Shaping a minibinder against a bacterial YwqK family antitoxin

The starting design is a 69-residue minibinder that lays its first helix across strands of a YwqK family antitoxin, with a strand and loops touching on either side.

Target sequence: MSDSKSKFIHINNTDIKQLDDDGKPLNGIRIYADDFDNGMKTILRFRNGFLDGDLFNNSGELVLQKPAVESEGHQEYWRKNKLHRDNGEPAVYSEGFKEKEWWENGVRIIK

Starting binder: MVLLEFRLVDKRVLIDDRVENPILVAVFLRRFKSVVKDLEAGKRRRIRIGGEEYELRTDDGETVNVTPL

Predicted structure:
Amino acid sequence: MSDSKSKFIHINNTDIKQLDDDGKPLNGIRIYADDFDNGMKTILRFRNGFLDGDLFNNSGELVLQKPAVESEGHQEYWRKNKLHRDNGEPAVYSEGFKEKEWWENGVRIIK
Amino acid sequence: MVLLEFRLVDKRVLIDDRVENPILVAVFLRRFKSVVKDLEAGKRRRIRIGGEEYELRTDDGETVNVTPL
């Protein structure tokens, strides 16, 4: 039972890069609407083709962790296509920021 | 073929390899998890994300397959 039931993302292609219209790795902000909230806008941040909110300086050092997914009352922190936040901070804020989830490298941490 | 597999609301979600942006779909399904939670055995649901349509389908109410339309 336990070995056949996974609680983690079992991913065949987590390294899939999103590409821009020129076929290059997607960078920057993209805005998507959906049918669930009457067209509510959700902002996604991509870095080198991945859903990723991290900002690095020229020396390759992490400067800032920004949410990679944002809408009204909702934020998610992602790193290289996986839910993640450093320093034990919540990676997901939902329901007007009343609900929180902790994730490390795509693995949910139950607190 | 399955491109991405994850668990959501105690169900197994399988995103088909024909889906061009499986991470985007996963983000929206996690955001609106009731769509997955309320999908009953033998049923299907159409959703639209970013102008693209997808079908969620489950035979047993426990495994949900996501394919592009």
């Amino acid at each position: 039972m336990s070995d056949s039931k996974s609680k983690f993302i079992h991913i065949n292609n987590t390294d899939i890069k999103q590409l821009d219209d020129d076929g290059k790795p997607l960078n920057g902000i993209r805005i998507y609407a959906d049918d669930f909230d009457n067209g509510m806008k959700t902002i996604l941040r991509f870095r080198n083709g991945f859903l990723d909110g991290d900002l690095f300086n020229n020396s390759g050092e992490l400067v800032l962790q920004k949410p990679a997914v944002e809408s009204e009352g909702h934020q998610e922190y992602w790193r290289k296509n996986k839910l993640h936040r450093d320093n034990g901070e919540p990676a997901v804020y939902s329901e007007g920021f009343k609900e929180k989830e902790w994730w490390e490298n795509g693995v949910r941490i139950i607190k | 073929m399955v491109l991405l597999e994850f668990r959501l609301v105690d169900k197994r979600v399988l995103i088909d390899d024909r889906v061009e942006n499986p991470i985007l779909v996963a983000v929206f399904l996690r955001r609106f998890k009731s769509v997955v939670k309320d999908l009953e055995a033998g049923k299907r649901r159409r959703i639209r994300i970013g102008g693209e349509e997808y079908e969620l389908r489950t035979d047993d109410g426990e495994t949900v397959n996501v394919t592009p339309l």

On that helix, Ile23, Leu24, Val27 and Phe28 provide hydrophobic contacts, while Arg30 and Arg31 pair with acidic target residues. The binder's first strand rests on target Ile9 and Ile11, and its Phe32, Val35 and Ile47 gather around target Phe36. All structures and outcomes here are computed, not measured. Each round alters the best design so far and is judged against it.

1. How do Ile23Met and Ala26Leu affect predicted affinity? They enhance it greatly. Met23 keeps isoleucine's contacts with target Leu51 and Asn81 and adds Gln18 and Trp78. Leu26 reaches target Ile11 and Trp78, where alanine had no steady contact. The longer helix side chains probably fill hydrophobic space, though their shares cannot be separated. Both are carried forward.

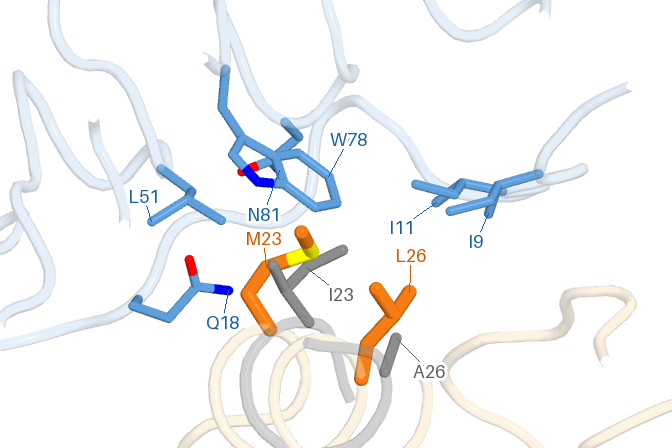
Ile23Met and Ala26Leu near target Ile11, Gln18, Leu51 and Trp78, with old side chains gray, new ones orange and target residues blue. Only one of the repeated predictions is pictured each time, with dashes for its possible hydrogen bonds; some don't hold up in repeat predictions, and the text doesn't count them.

2. Does the version with Glu5Val and Gly50Ala have improved predicted binding? No, it declines sharply. Glu5, on the first strand, hydrogen-bonds to target Asn12, whereas valine only grazes Asn13. In its loop, Ala50 keeps the backbone bond to target Ala33 and adds Tyr32. The binder shifts, and the lost strand pairing may be the larger cost.

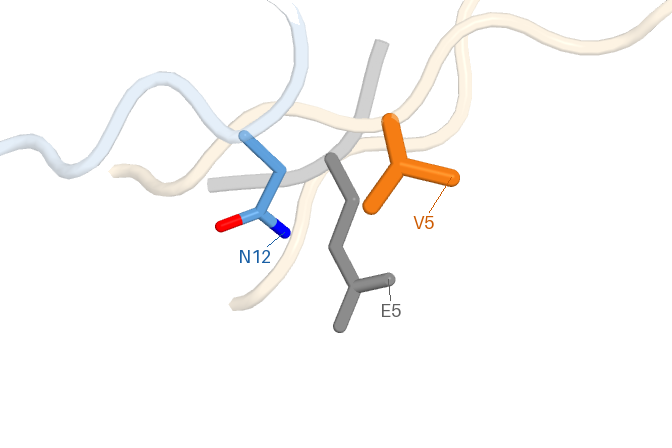
Glu5Val beside target Asn12.

3. Would you expect Leu4Asn and Glu5Leu to help the binder engage? No, they should hinder it badly. Leu4's contacts with target Ile11 and Ile16 vanish, as do Glu5's bonds to Asn12, and the binder moves. Polar asparagine is probably a poor partner for two isoleucines.

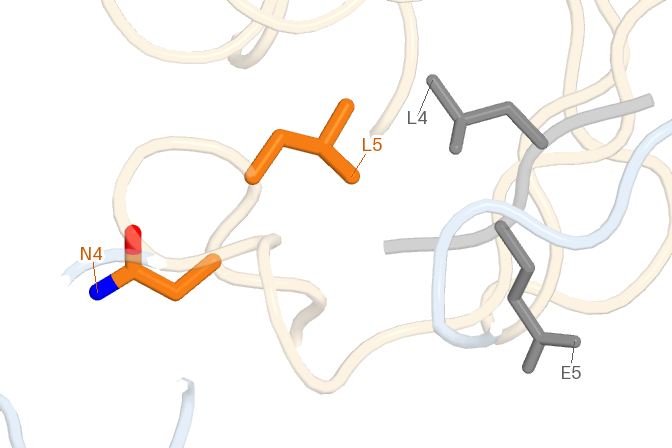
Leu4Asn and Glu5Leu, with the old binder laid onto the new pose and no target residue close enough to draw.

4. Are Glu5Ile and Phe6Leu enhancing, neutral or detrimental for predicted affinity? Strongly detrimental. Phe6 had rested on target Ile9 and paired its backbone with His10, next to Glu5's bonds to Asn12. Neither replacement makes steady contact, suggesting that hydrophobic side chains alone cannot hold this strand in place.

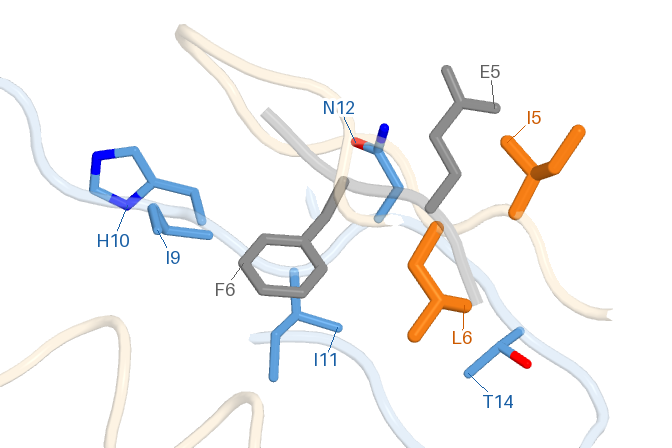
Glu5Ile and Phe6Leu near target Ile9, His10 and Asn12.

5. Is modelled binding better with Leu4Met and Phe32Leu? No, it declines. Met4 keeps target Ile16 but loses Ile11. Just past the helix, Phe32 had covered target Asp34, Phe36 and Asp37, while leucine only brushes Asp34, perhaps for lack of a broad ring. New first-strand contacts in the shifted pose do not compensate.

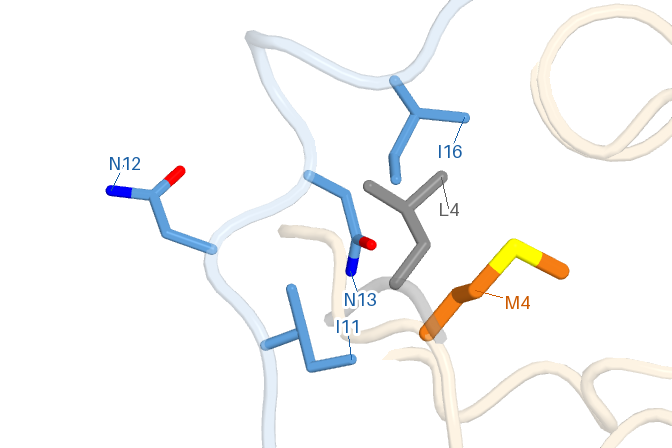
Leu4Met near target Ile11 and Ile16.

6. Should Phe28Tyr and Arg45Pro help engagement? No, they are predicted to hinder it severely. Tyr28 hydrogen-bonds to target Thr42 and keeps Asp34, but loses phenylalanine's contact with Tyr32 as the binder shifts. Arg45 only skimmed target Phe36, so proline may do its harm by distorting the binder's third strand.

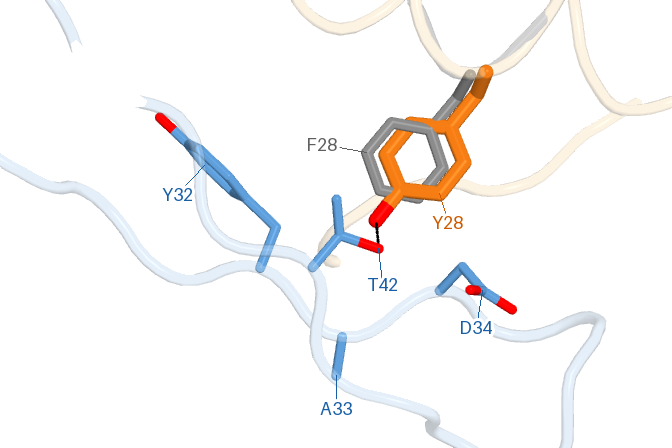
Phe28Tyr near target Tyr32, Asp34 and Thr42.

7. How would you classify the predicted effect of Glu5Lys and Arg30Lys? Strongly detrimental. Arg30 forms salt bridges with target Glu76 and Glu101, but lysine keeps only the latter, plausibly because its single amine spans less than arginine's forked tip. Lys5 pairs its backbone with target His10 instead of Asn12.

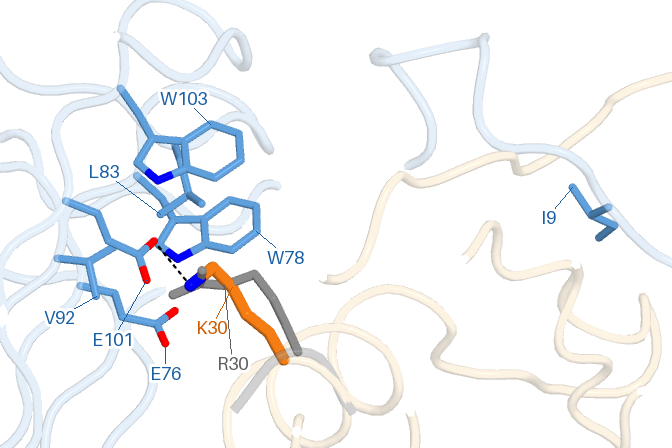
Arg30Lys near target Glu76, Leu83 and Glu101.

8. Do Asp10Gln and Arg31Thr improve predicted binding? No, it falls steeply, and the binder's placement becomes too uncertain to read new contacts. Asp10, in a loop, had no steady partner, whereas Arg31 hydrogen-bonded to target Ser71 and lay against His74. That makes the short threonine the likelier culprit.

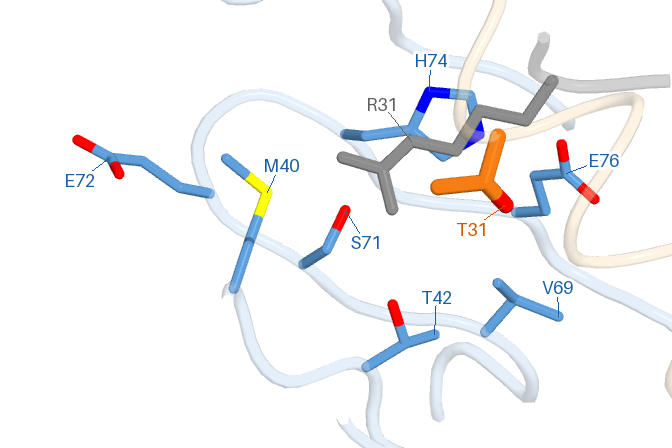
Arg31Thr near target Ser71 and His74.

9. Would you expect Pro22Ala and Arg48Phe to aid engagement? No, they should hinder it greatly. Phe48, on the third strand, still touches target Asp35 but cannot form arginine's salt bridge with it. Pro22 only grazed target Ile16 and Gln18, though its rigidity may have steadied the start of the helix.

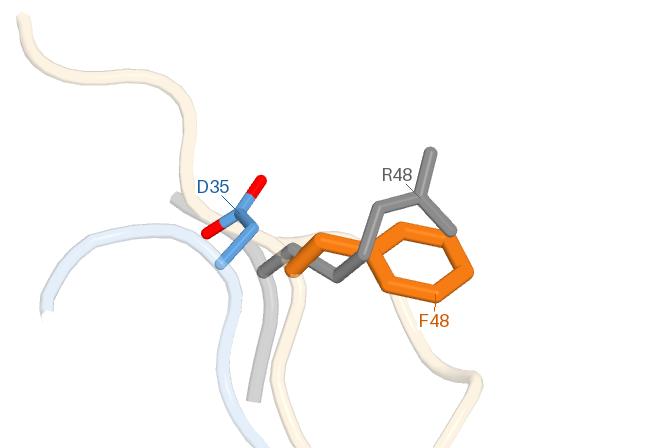
Arg48Phe beside target Asp35.

10. What do Glu5Asn and Arg31Leu do to predicted affinity? They weaken it greatly. Leu31 retains target His74, but its nonpolar side chain cannot bond to Ser71. Asn5 loses target Asn12, suggesting that polarity alone is not enough at this strand position.

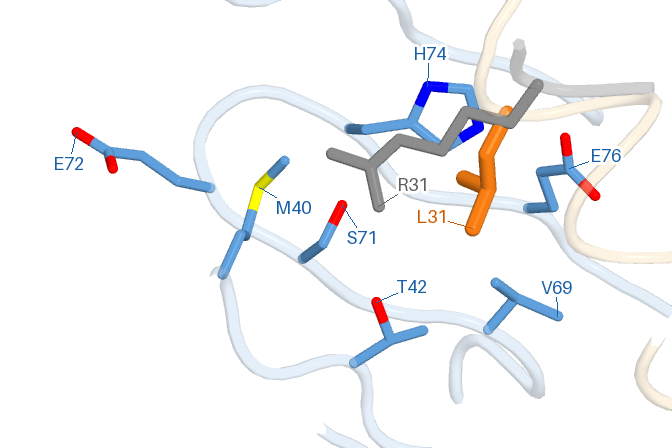
Arg31Leu near target Ser71 and His74.

11. Has modelled binding improved with Leu4Tyr and Asp10Gly? No, it has declined. Tyr4 touches target Ile11 and Ile16 just as leucine did, and position 10 has no steady contact either way. These local contacts do not explain the result, but the binder shifts, parting Met23 from target Leu51 and Leu26 from target Trp78.

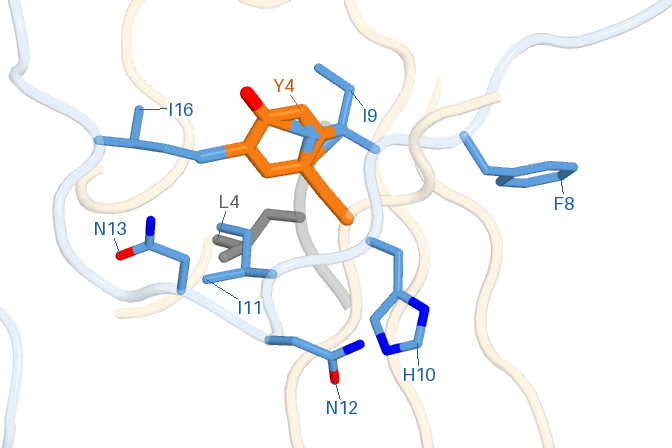
Leu4Tyr near target Ile11 and Ile16.

12. Are Val9Tyr and Met23Tyr likely to help engagement? No, they should hinder it badly. Tyr9 gives an unengaged loop position contacts with target Glu101 and Arg108. Tyr23 hydrogen-bonds to target Asn81, but both it and Leu26 lose Trp78. A rigid ring may fit here less well than flexible methionine.

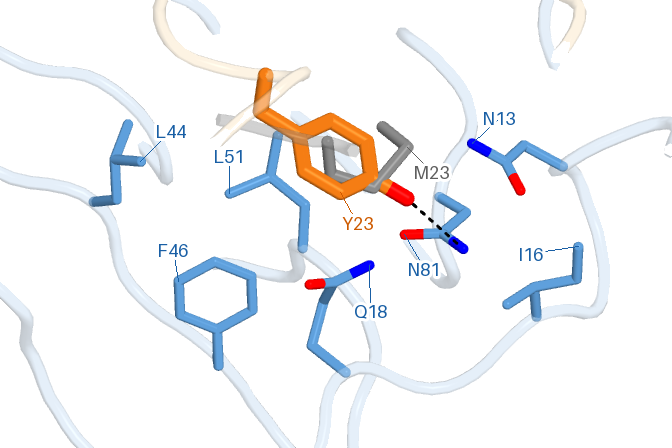
Met23Tyr near target Gln18, Leu51 and Asn81.

13. Are Phe32Asn and Gly50Phe enhancing, neutral or detrimental in the prediction? Strongly detrimental. Asn32 only skims target Phe36 and Asp37. Phe50 gives up the backbone bond to target Ala33 and meets Tyr32 and Leu44, while binder Leu24 loses Tyr32, so the large ring may crowd the helix.

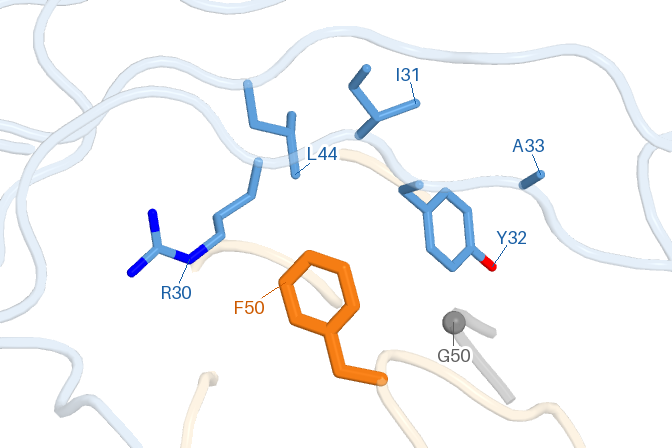
Gly50Phe near target Tyr32, Ala33 and Leu44.

14. Does the version with Leu24Ile and Gly50Ala have improved predicted binding? Yes, it does. Ile24 keeps target Leu44 and trades Tyr32 for Phe46. Ala50 covers Tyr32, though its backbone bond to Ala33 is lost. Binder Asn21 and Met23 gain hydrogen bonds to target Leu19 and Gln18, respectively. The two substitutions may complement each other, and round 2's decline now looks more attributable to Glu5Val. This becomes the best design so far.

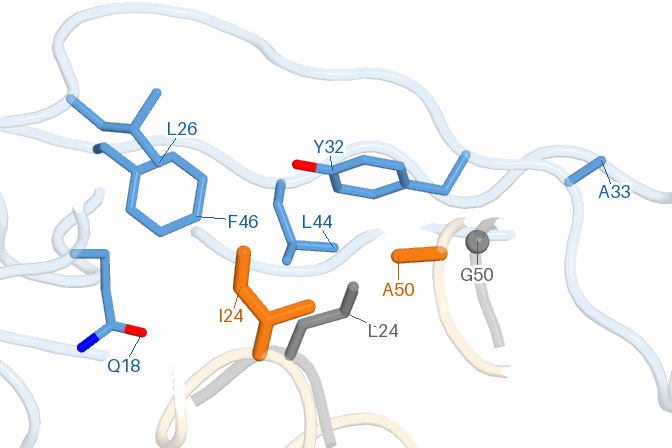
Leu24Ile and Gly50Ala near target Tyr32, Ala33, Leu44 and Phe46.

15. Would you expect Leu4Tyr and Phe32His to help? No, they should greatly hinder engagement. Tyr4 keeps target Ile11 and swaps Asn13 for Ile16. His32 retains target Phe36 and hydrogen-bonds to Asp34, but loses Asp37. Its smaller polar ring may cover this loop less well, and Leu26 leaves target Trp78.

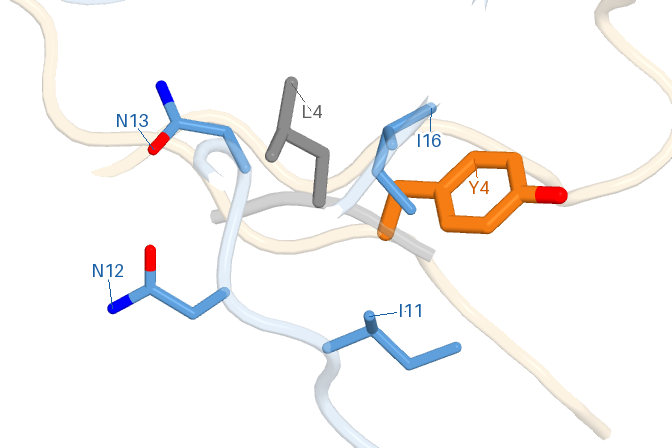
Leu4Tyr near target Ile11, Asn13 and Ile16.

16. How do Glu5Ser and Arg30Ile affect predicted affinity? They are strongly detrimental. Ile30 touches target Ile11 and Trp78 but forfeits the salt bridges to Glu76 and Glu101, probably a poor trade beside two negative charges. Ser5 loses target Asn12 and merely brushes Arg108 in the shifted pose.

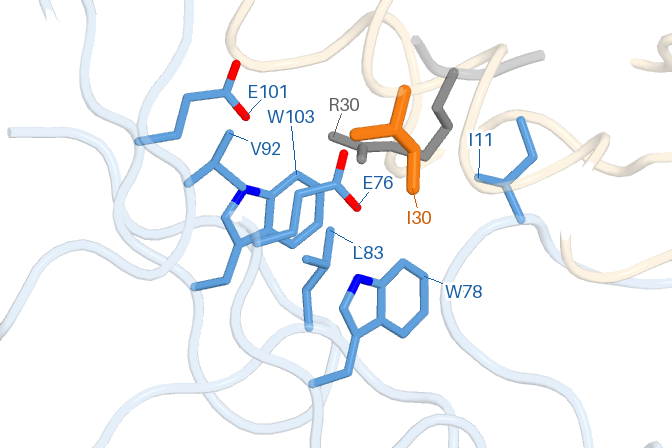
Arg30Ile near target Ile11, Glu76, Trp78 and Glu101.

17. Is modelled binding better with Glu5Val and Phe32His? No, it declines sharply. Val5 pairs its backbone with target Ile9 and Ile11 instead of Asn12, so the strand sits differently. His32 keeps target Phe36 and bonds to Asp37 but loses Asp34. Leu26 and Phe28 leave target Trp78 and Tyr32, which apparently outweighs the new strand contacts.

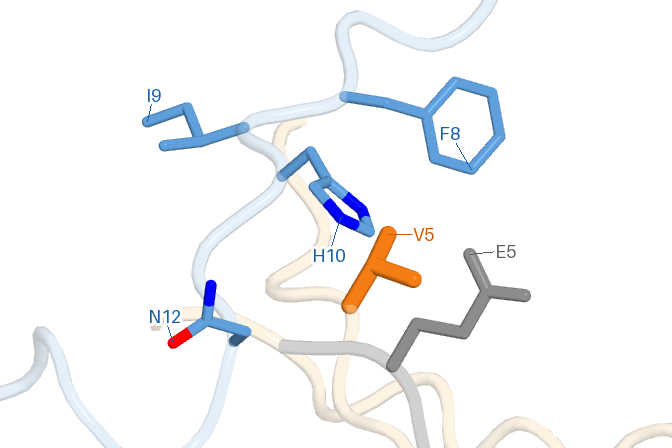
Glu5Val near target Phe8, Ile9, His10 and Asn12.

The best design overall comes from round 14 and carries Ile23Met, Leu24Ile, Ala26Leu and Gly50Ala. It is predicted to bind far better than the start, with a confidently modelled interface.

Final binder: MVLLEFRLVDKRVLIDDRVENPMIVLVFLRRFKSVVKDLEAGKRRRIRIAGEEYELRTDDGETVNVTPL

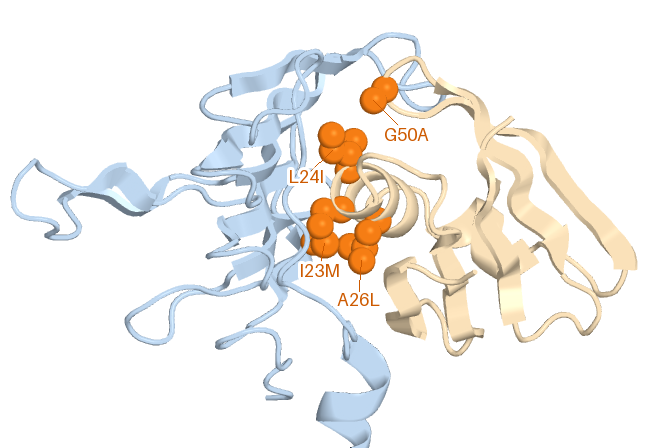
The final complex, with the target pale blue, the binder pale orange and side chains that differ from the start as orange spheres.

Because substitutions came in pairs, preferences at single positions remain inferences. The predictions favor a hydrophobic helix face: Met23 and Leu26 on target Trp78, Ile24 on target Leu44 and Phe46, Val27 on target Val69, and Phe28 with a small Ala50 on target Tyr32. They favor arginine at 30 for target Glu76 and Glu101, at 31 for target Asp37, Ser71 and His74, and at 48 beside target Asp35. Phe32 suits the target loop around Phe36, and Leu4 and Phe6 suit target Ile11.

The predictions also favor keeping Glu5. Every design that replaced it lost the pairing with target Asn12 and fared far worse, although that pairing runs largely through the backbone. They argue against removing those arginines, shrinking Phe32, or placing bulky rings at 23 or 50. New contacts bring no predicted benefit here when the binder slides out of position, often pulling Leu26 off target Trp78.